# Fitting a helical minibinder to a bacterial sorting domain

The chemical problem at this site is to cover exposed hydrophobic side chains while accommodating the charged ones beside them. The target, a bacterial secretion system C-terminal sorting domain-containing protein, presents a loop carrying methionine and leucine next to strands where nonpolar residues mix with arginine, glutamate and lysine. Every structure and effect on binding described here is computed rather than measured.

Target sequence: MTVSKEVEKTDIPAVFAMDQNYPNPFNPSTNIRFSLPQASNVTLAVYDMLGRKVATLINGEQMNAAYHTVKFDASALASGMYIYRIEAGSFVSTKKMMLIK

Starting binder, 92 residues: SSPPEMAVNRLIEIINEFDPEGPDKESVVALDVPLFYLEGHPDFADDDDYQTTMAELKALFALIEAGNFTEADKGDFRAKLLKLKAIVVAAQ

The two are predicted to dock like this:
Amino acid sequence: MTVSKEVEKTDIPAVFAMDQNYPNPFNPSTNIRFSLPQASNVTLAVYDMLGRKVATLINGEQMNAAYHTVKFDASALASGMYIYRIEAGSFVSTKKMMLIK
Amino acid sequence: SSPPEMAVNRLIEIINEFDPEGPDKESVVALDVPLFYLEGHPDFADDDDYQTTMAELKALFALIEAGNFTEADKGDFRAKLLKLKAIVVAAQ
């Protein structure tokens, strides 16, 4: 059961986008919001600065057109900078986030 | 090694093993993430040689994404990474 499937029903997004995580810096949890203007196969993963994957938040899941929010819990990770990356069809976006424990 | 030097070294390791004829998605992601880290590094925001070299690396990466990346481009990518490494090391 994923609690990350919360969907906002009032608006369908006009564009693909991924937001800066909030809070940032964070400890140990943060939220990542992204928008899908159309149903897409989504992968959302977290990496260290060397490109080593440290978490998979969404793994090739078919998701509806909507705004989506995923909670990331970094309790098992050391303080530092991390990069989160989304693929949604041909849309790709990357952003950095700062874990301060 | 500083975090940016570590990222450049990692990119060199990846590009040395990179197959232009059949790149897999994991190898492309493994290049994309450290390039993103280096592109946005605040310590080098005002370093023109760094920024020019980063722009050239991103252009070569775009060839990977487009399926137009050759063995010659791989050699150029490696040369640009060595140049970037020299800039990073000189700043330490």

In the starting complex, P3, M6 and R10 on the binder's first helix meet the target loop at M49 and L50, as does P34 on the second helix. Also on that second helix, V29, V33, F36 and Y37 cover a target surface that includes Y47, M81, I83 and T94 to K96. Binder K25 and D32 form salt bridges with target E87 and R85, respectively.

Each design is made from, and compared with, the best one so far, called the reference. Initially that is the starting binder.

## Design 1: A7Q, P34R and Y37E

With A7Q, P34R and Y37E set against the reference, predicted binding favors the reference by a wide margin. Binder Q7 and R34 gain hydrogen bonds to the backbone of target M49 and L50, but E37 gives up target M81 for I83, and binder M6, R10 and V33 each lose some contact with the loop. The new polar interactions may not repay the lost packing, though no single change can be blamed.

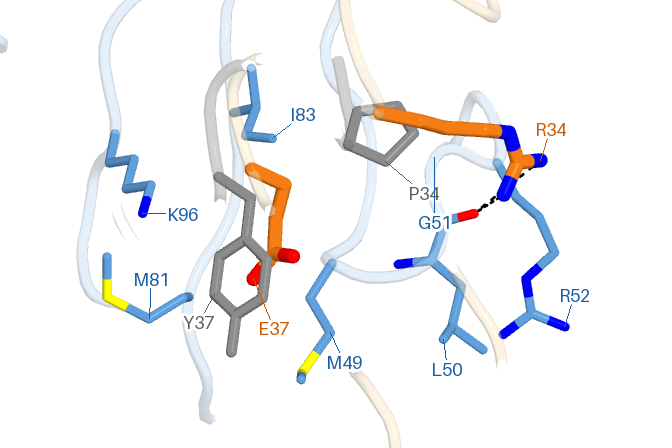
Y37E and P34R near target M49, L50, G51, M81 and I83, with old side chains gray, new ones orange and target residues blue. Dashes in these pictures mark polar contacts in a single prediction; the text goes by what most predictions agree on, which may be fewer bonds.

## Design 2: D32Q, F36E and Y37I

D32Q, F36E and Y37I in the binder are predicted to weaken binding greatly. They remove the charge that pairs with target R85 and both rings lying over the M81, I83 and T94 region. No reliable complex emerges, so the new contacts are unknown.

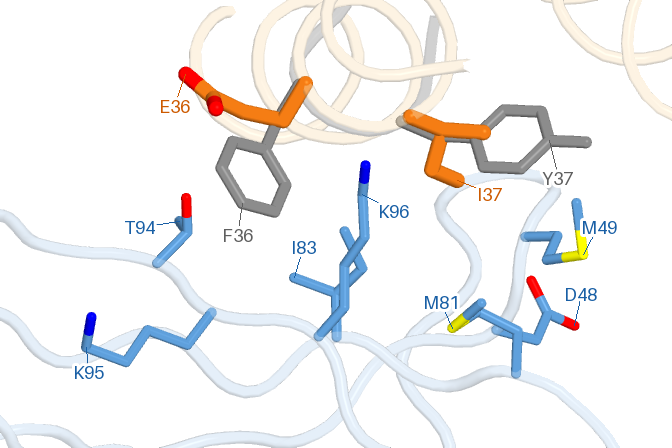
Y37I and F36E beside target M49, M81, I83 and T94 to K96.

## Design 3: R10L

Following R10L, the binder is expected to hold the target far less tightly. Binder R10 rests against target L50 but also sits near the positive R52, so leucine might seem a way to keep the packing without the repulsion. Yet the variant cannot be placed on the target with confidence.

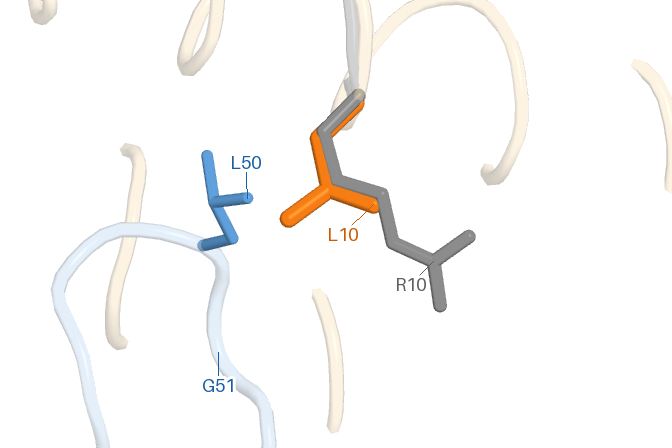
R10L, overlaid on the earlier design's pose, near target L50 and G51.

## Design 4: R10Y

R10Y versus the reference gives a large predicted advantage to the reference. Tyrosine could in principle offer target L50 a ring while keeping a polar tip, but the binding geometry becomes too uncertain to show such a contact.

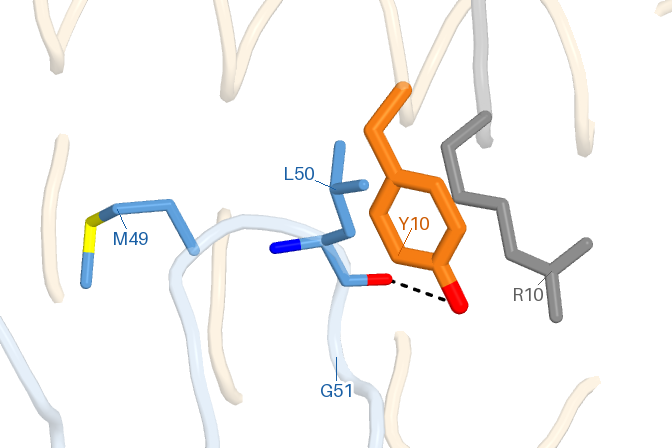
R10Y beside target M49, L50 and G51.

## Design 5: R10F

R10F sharply weakens modelled binding, again without a dependable bound arrangement. Leucine, tyrosine and phenylalanine all fare badly beside target L50, which suggests that arginine's charge or flexibility matters here. The contacts do not reveal why.

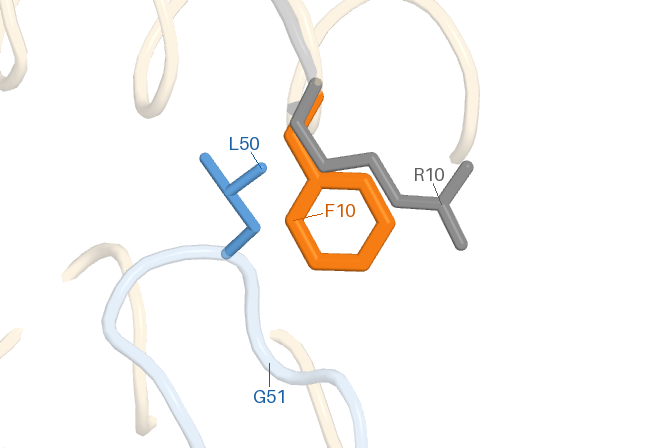
R10F, overlaid on the earlier design's pose, near target L50 and G51.

## Design 6: V33W

After V33W, the binder is predicted to bind much less tightly. Binder V33 sits in the middle of the interface against target Y47, G51 and I83. An indole is probably too large for that space, although there is no trustworthy structure to confirm a clash.

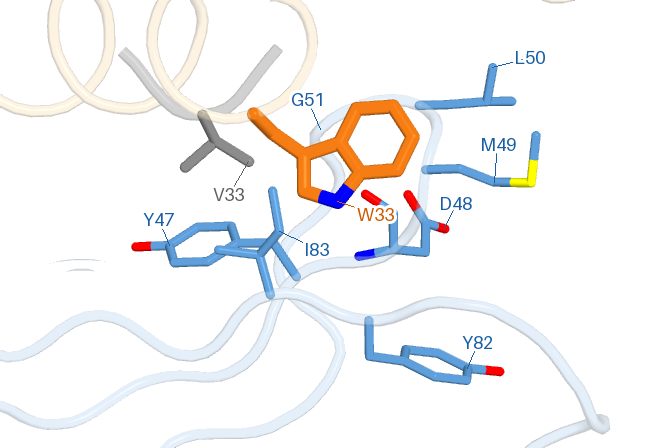
V33W among target Y47, G51, Y82 and I83.

## Design 7: V29Y

Between V29Y and the reference, computed binding strongly favors the reference. The binder's valine lies against target Y47 and R85, between the salt bridges. A bulky ring might disturb that arrangement, but the variant's placement is unresolved.

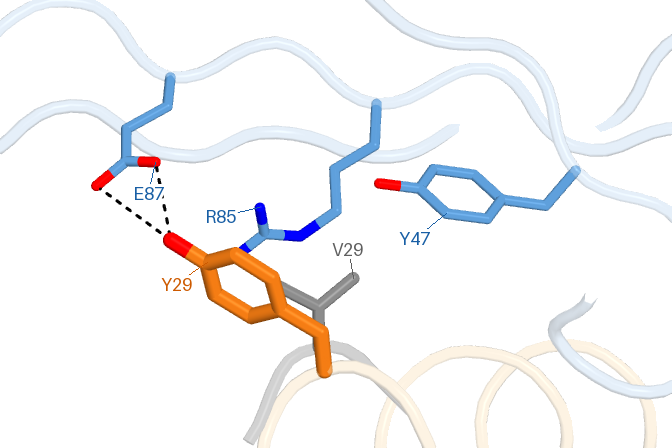
V29Y near target Y47, R85 and E87.

## Design 8: A7I, K25A and F36L

Together, A7I, K25A and F36L are predicted to weaken binding severely. They enlarge a residue that only grazes target M49 and L50, remove the salt bridge to target E87, and replace the ring over target I83 and T94 to K96. With no credible complex to inspect, their effects cannot be separated.

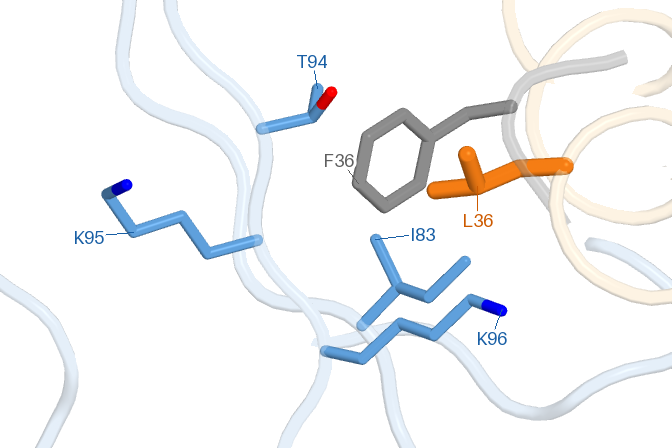
F36L beside target I83, T94, K95 and K96.

## Design 9: P3N, P4R and F36V

Following P3N, P4R and F36V, much looser binding is expected. Binder N3 still touches target M49, position 4 still has no steady partner, and V36 keeps target I83, T94 and K96 but loses K95. Binder D32 and Y37 gain hydrogen bonds to target T94 and the M81 backbone, respectively, while binder R10 and P34 both come away from target L50. Losing hold of the loop may outweigh the gains along the strands.

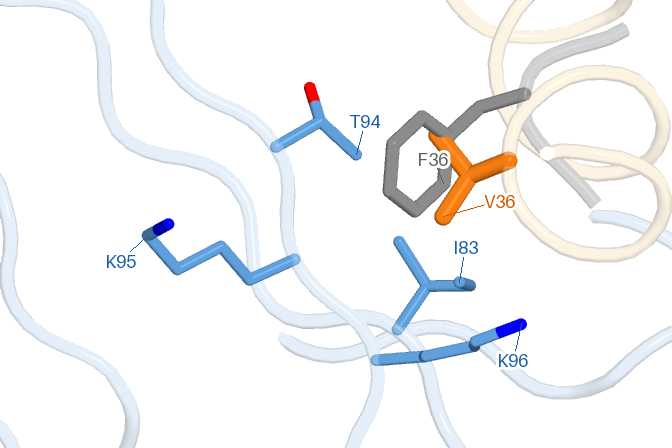
F36V near target I83 and T94 to K96.

## Design 10: F36V

For F36V alone against the reference, the predicted advantage goes to the variant. Valine still lies against target I83, T94 and K95, and the binder backbone at positions 36 and 37 now hydrogen-bonds to target K96. Binder D32 also gains packing and a hydrogen bond with target T94.

The smaller side chain plausibly lets the helix settle against the strand. This also points to P3N, P4R or both as the liability in design 9, at least in combination with valine. F36V is carried forward in the new reference.

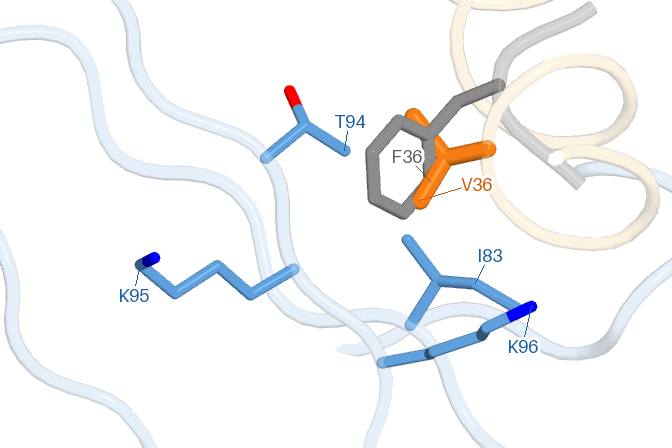
F36V with target I83, T94, K95 and K96.

## Design 11: A7S, N16D and P34I

A7S, N16D and P34I in the binder strengthen predicted binding. In the reference, binder A7 and P34 only brush the target loop. Now S7 hydrogen-bonds to the backbone of target M49 and I34 lies against L50 and G51, although binder V33 loses its contact with G51. Position 16 has no steady target contact before or after.

A small hydroxyl suits an exposed backbone, and a branched hydrocarbon suits the neighboring leucine, so a better grip on the loop is a reasonable explanation. None of the changes is tested alone, and all three pass into the reference.

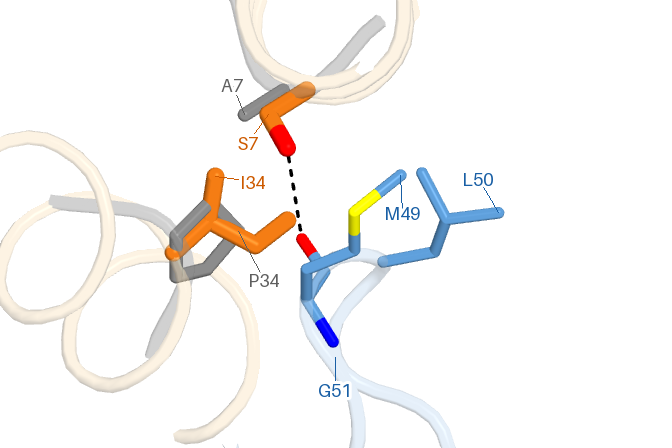
P34I and A7S beside target M49, L50 and G51.

## Design 12: K25D, V29K and I34V

With K25D, V29K and I34V, the binder is expected to bind less tightly. D25 faces target E87 with a like charge where there was a salt bridge. K29 takes over that bridge but brings its positive charge close to target R85 and loses Y47. V34 keeps target L50 and releases G51, which binder V33 regains, while binder R10 adds a hydrogen bond to the L50 backbone. The repulsions probably count for more than these compensations.

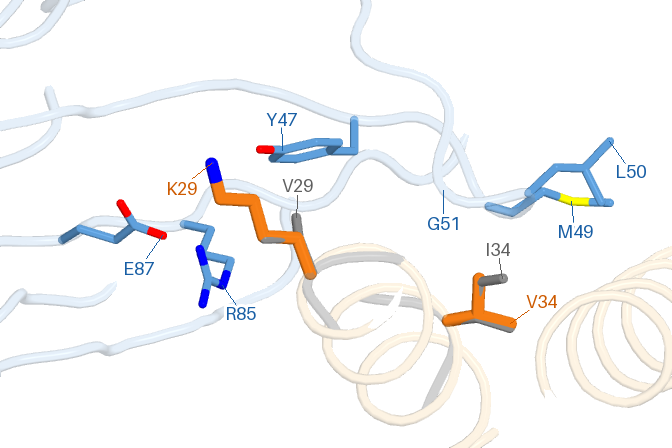
V29K and I34V near target Y47, L50, G51, R85 and E87.

## Design 13: S7T, A30I and Y37N

S7T, A30I and Y37N versus the reference leave the reference far ahead in predicted binding. T7 loses the hydrogen bond to target M49, and I30 hardly reaches the loop. Binder N37 and R10 gain hydrogen bonds to the loop backbone, but position 37 no longer covers target M81, and the backbone bonds from positions 36 and 37 to target K96 disappear. As in design 1, new bonds to the loop do not seem to make up for losses elsewhere.

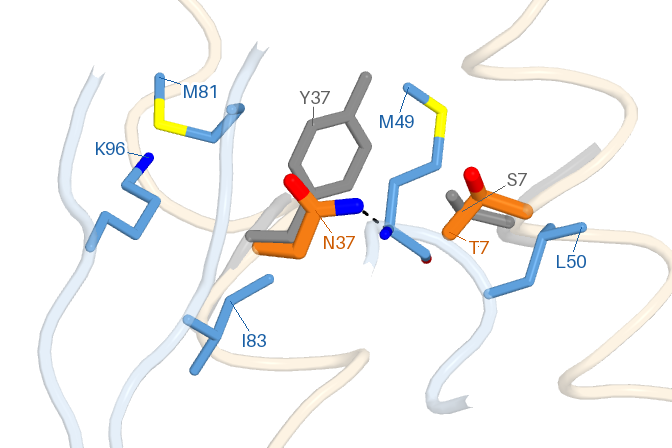
Y37N and S7T near target M49, L50, M81, I83 and K96.

## Design 14: M6E, R10F and V29F

M6E, R10F and V29F greatly weaken computed binding, and the bound geometry is uncertain. M6E puts a charge where methionine covers target M49 and L50, V29F adds bulk beside target Y47 and R85, and R10F has already fared poorly alone. Any of them could contribute.

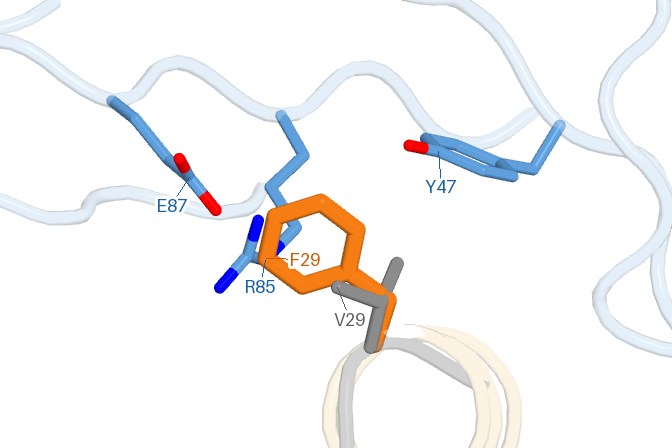
V29F, overlaid on the earlier design's pose, near target Y47, R85 and E87.

## Design 15: A30M

Following A30M, the binder is predicted to bind about as tightly as the reference. Methionine reaches target G51, which alanine only skims, but the added contact brings no evident benefit. The reference keeps A30.

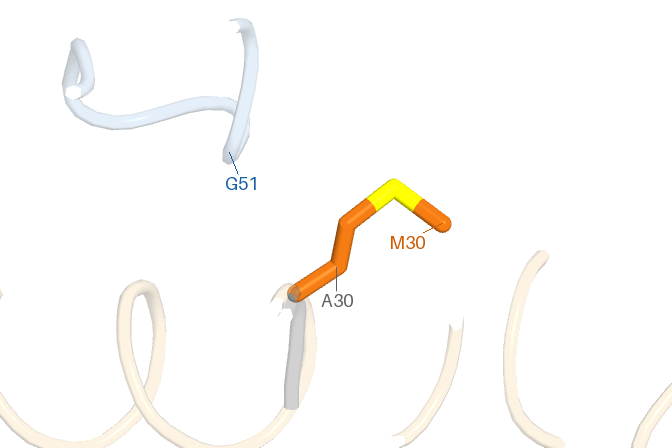
A30M beside target G51.

## Design 16: D32R, G40N and H41N

Comparing D32R, G40N and H41N with the reference, modelled binding favors the reference. R32 loses the salt bridge to target R85 and the hydrogen bond to T94, which it now scarcely contacts. Binder loop positions 40 and 41 have only glancing contact with target K96 to begin with, so the charge reversal is the likeliest cause, though it is not isolated.

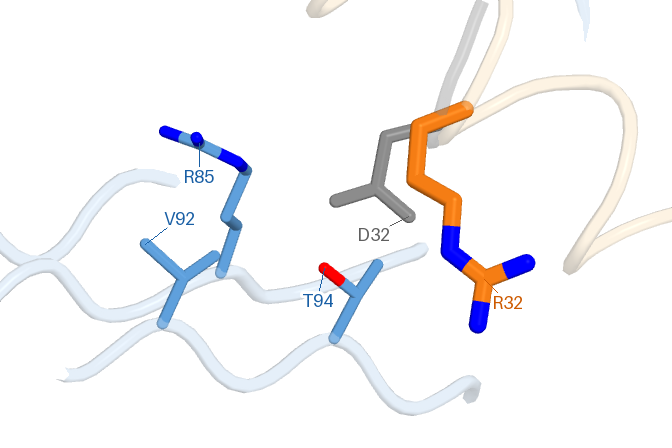
D32R near target R85, V92 and T94.

## Design 17: V29T

V29T in the binder leaves predicted binding essentially as it is. Threonine has nearly the shape of valine, keeps target Y47 and R85, and adds a hydrogen bond to R85. That bond may only repay the cost of taking the hydroxyl out of water. V29 stays in the reference.

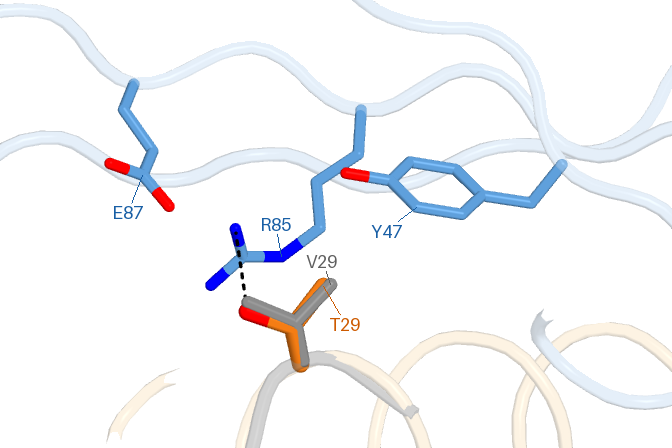
V29T near target Y47, R85 and E87.

## Design 18: I34L, Y37F and H41D

After I34L, Y37F and H41D, the binder is expected to bind far less tightly. L34 keeps target L50 and G51, and D41, like the histidine, is at the limit of contact with target K96. F37 keeps target M49, M81 and I83 and adds D48 and Y82. However, the binder's backbone bonds to K96 vanish, and binder D32 and V36 lose packing on target T94 and K95, respectively. The helix may have shifted away from that strand, but the missing tyrosine hydroxyl cannot be singled out as the cause.

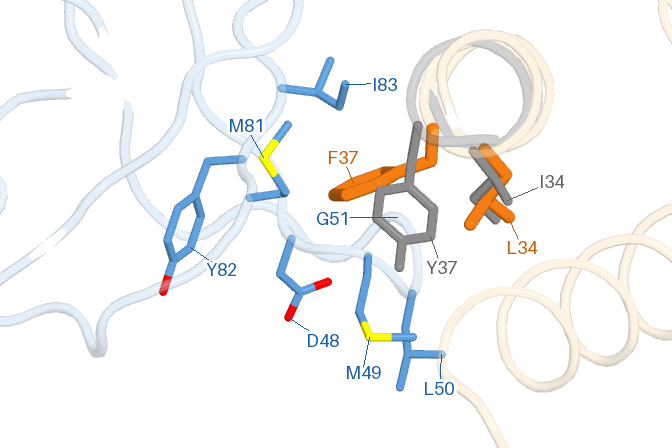
Y37F and I34L among target D48 to G51 and M81 to I83.

## The final design: A7S, N16D, P34I and F36V

Design 11 is the best overall. It is predicted to bind far better than the starting binder, and its interface is modelled with confidence.

Final sequence: SSPPEMSVNRLIEIIDEFDPEGPDKESVVALDVILVYLEGHPDFADDDDYQTTMAELKALFALIEAGNFTEADKGDFRAKLLKLKAIVVAAQ

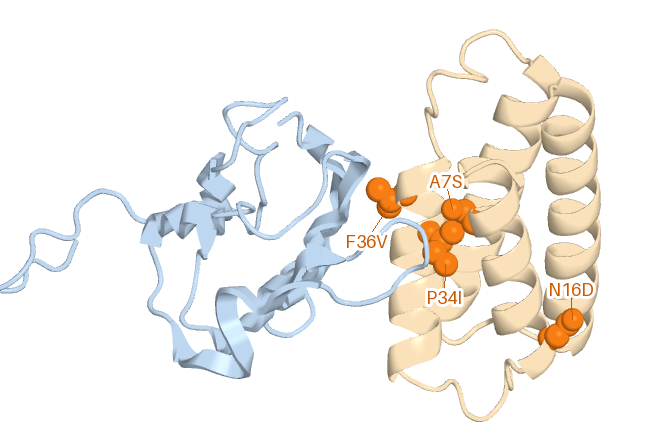
The final complex, with the target pale blue, the binder pale orange and the side chains changed by A7S, N16D, P34I and F36V as orange spheres.

## What this target wants from a binder

At the target's M49 to G51 loop, the predictions favor nonpolar cover from binder P3, M6 and I34, with a small hydrogen-bonding serine at position 7. The support for S7 and I34 is joint, since they arrive together with D16. Arginine is preferred at position 10 over every hydrophobic or aromatic replacement tried.

Across the strands, the predictions favor compact, branched side chains on the binder: valine or threonine at 29 against target Y47 and R85, valine at 33 against Y47 and I83, and valine at 36 against T94 and K95. F36V is the only change shown to help on its own. Binder Y37 spans target M49, M81 and I83, and every design replacing it fares much worse, though always with other changes present. Binder K25 and D32 supply the opposite charges for target E87 and R85, D32 also hydrogen-bonds to target T94, and the binder backbone at 36, 37 and 39 hydrogen-bonds to target K96.

The predictions argue against large rings at binder positions 29 and 33, and against combinations that reverse the charge at 25 or 32 or replace the prolines at 3 and 4. An extra contact is no guarantee of improvement, especially when it comes at the expense of packing on target L50 or the backbone bonds to target K96.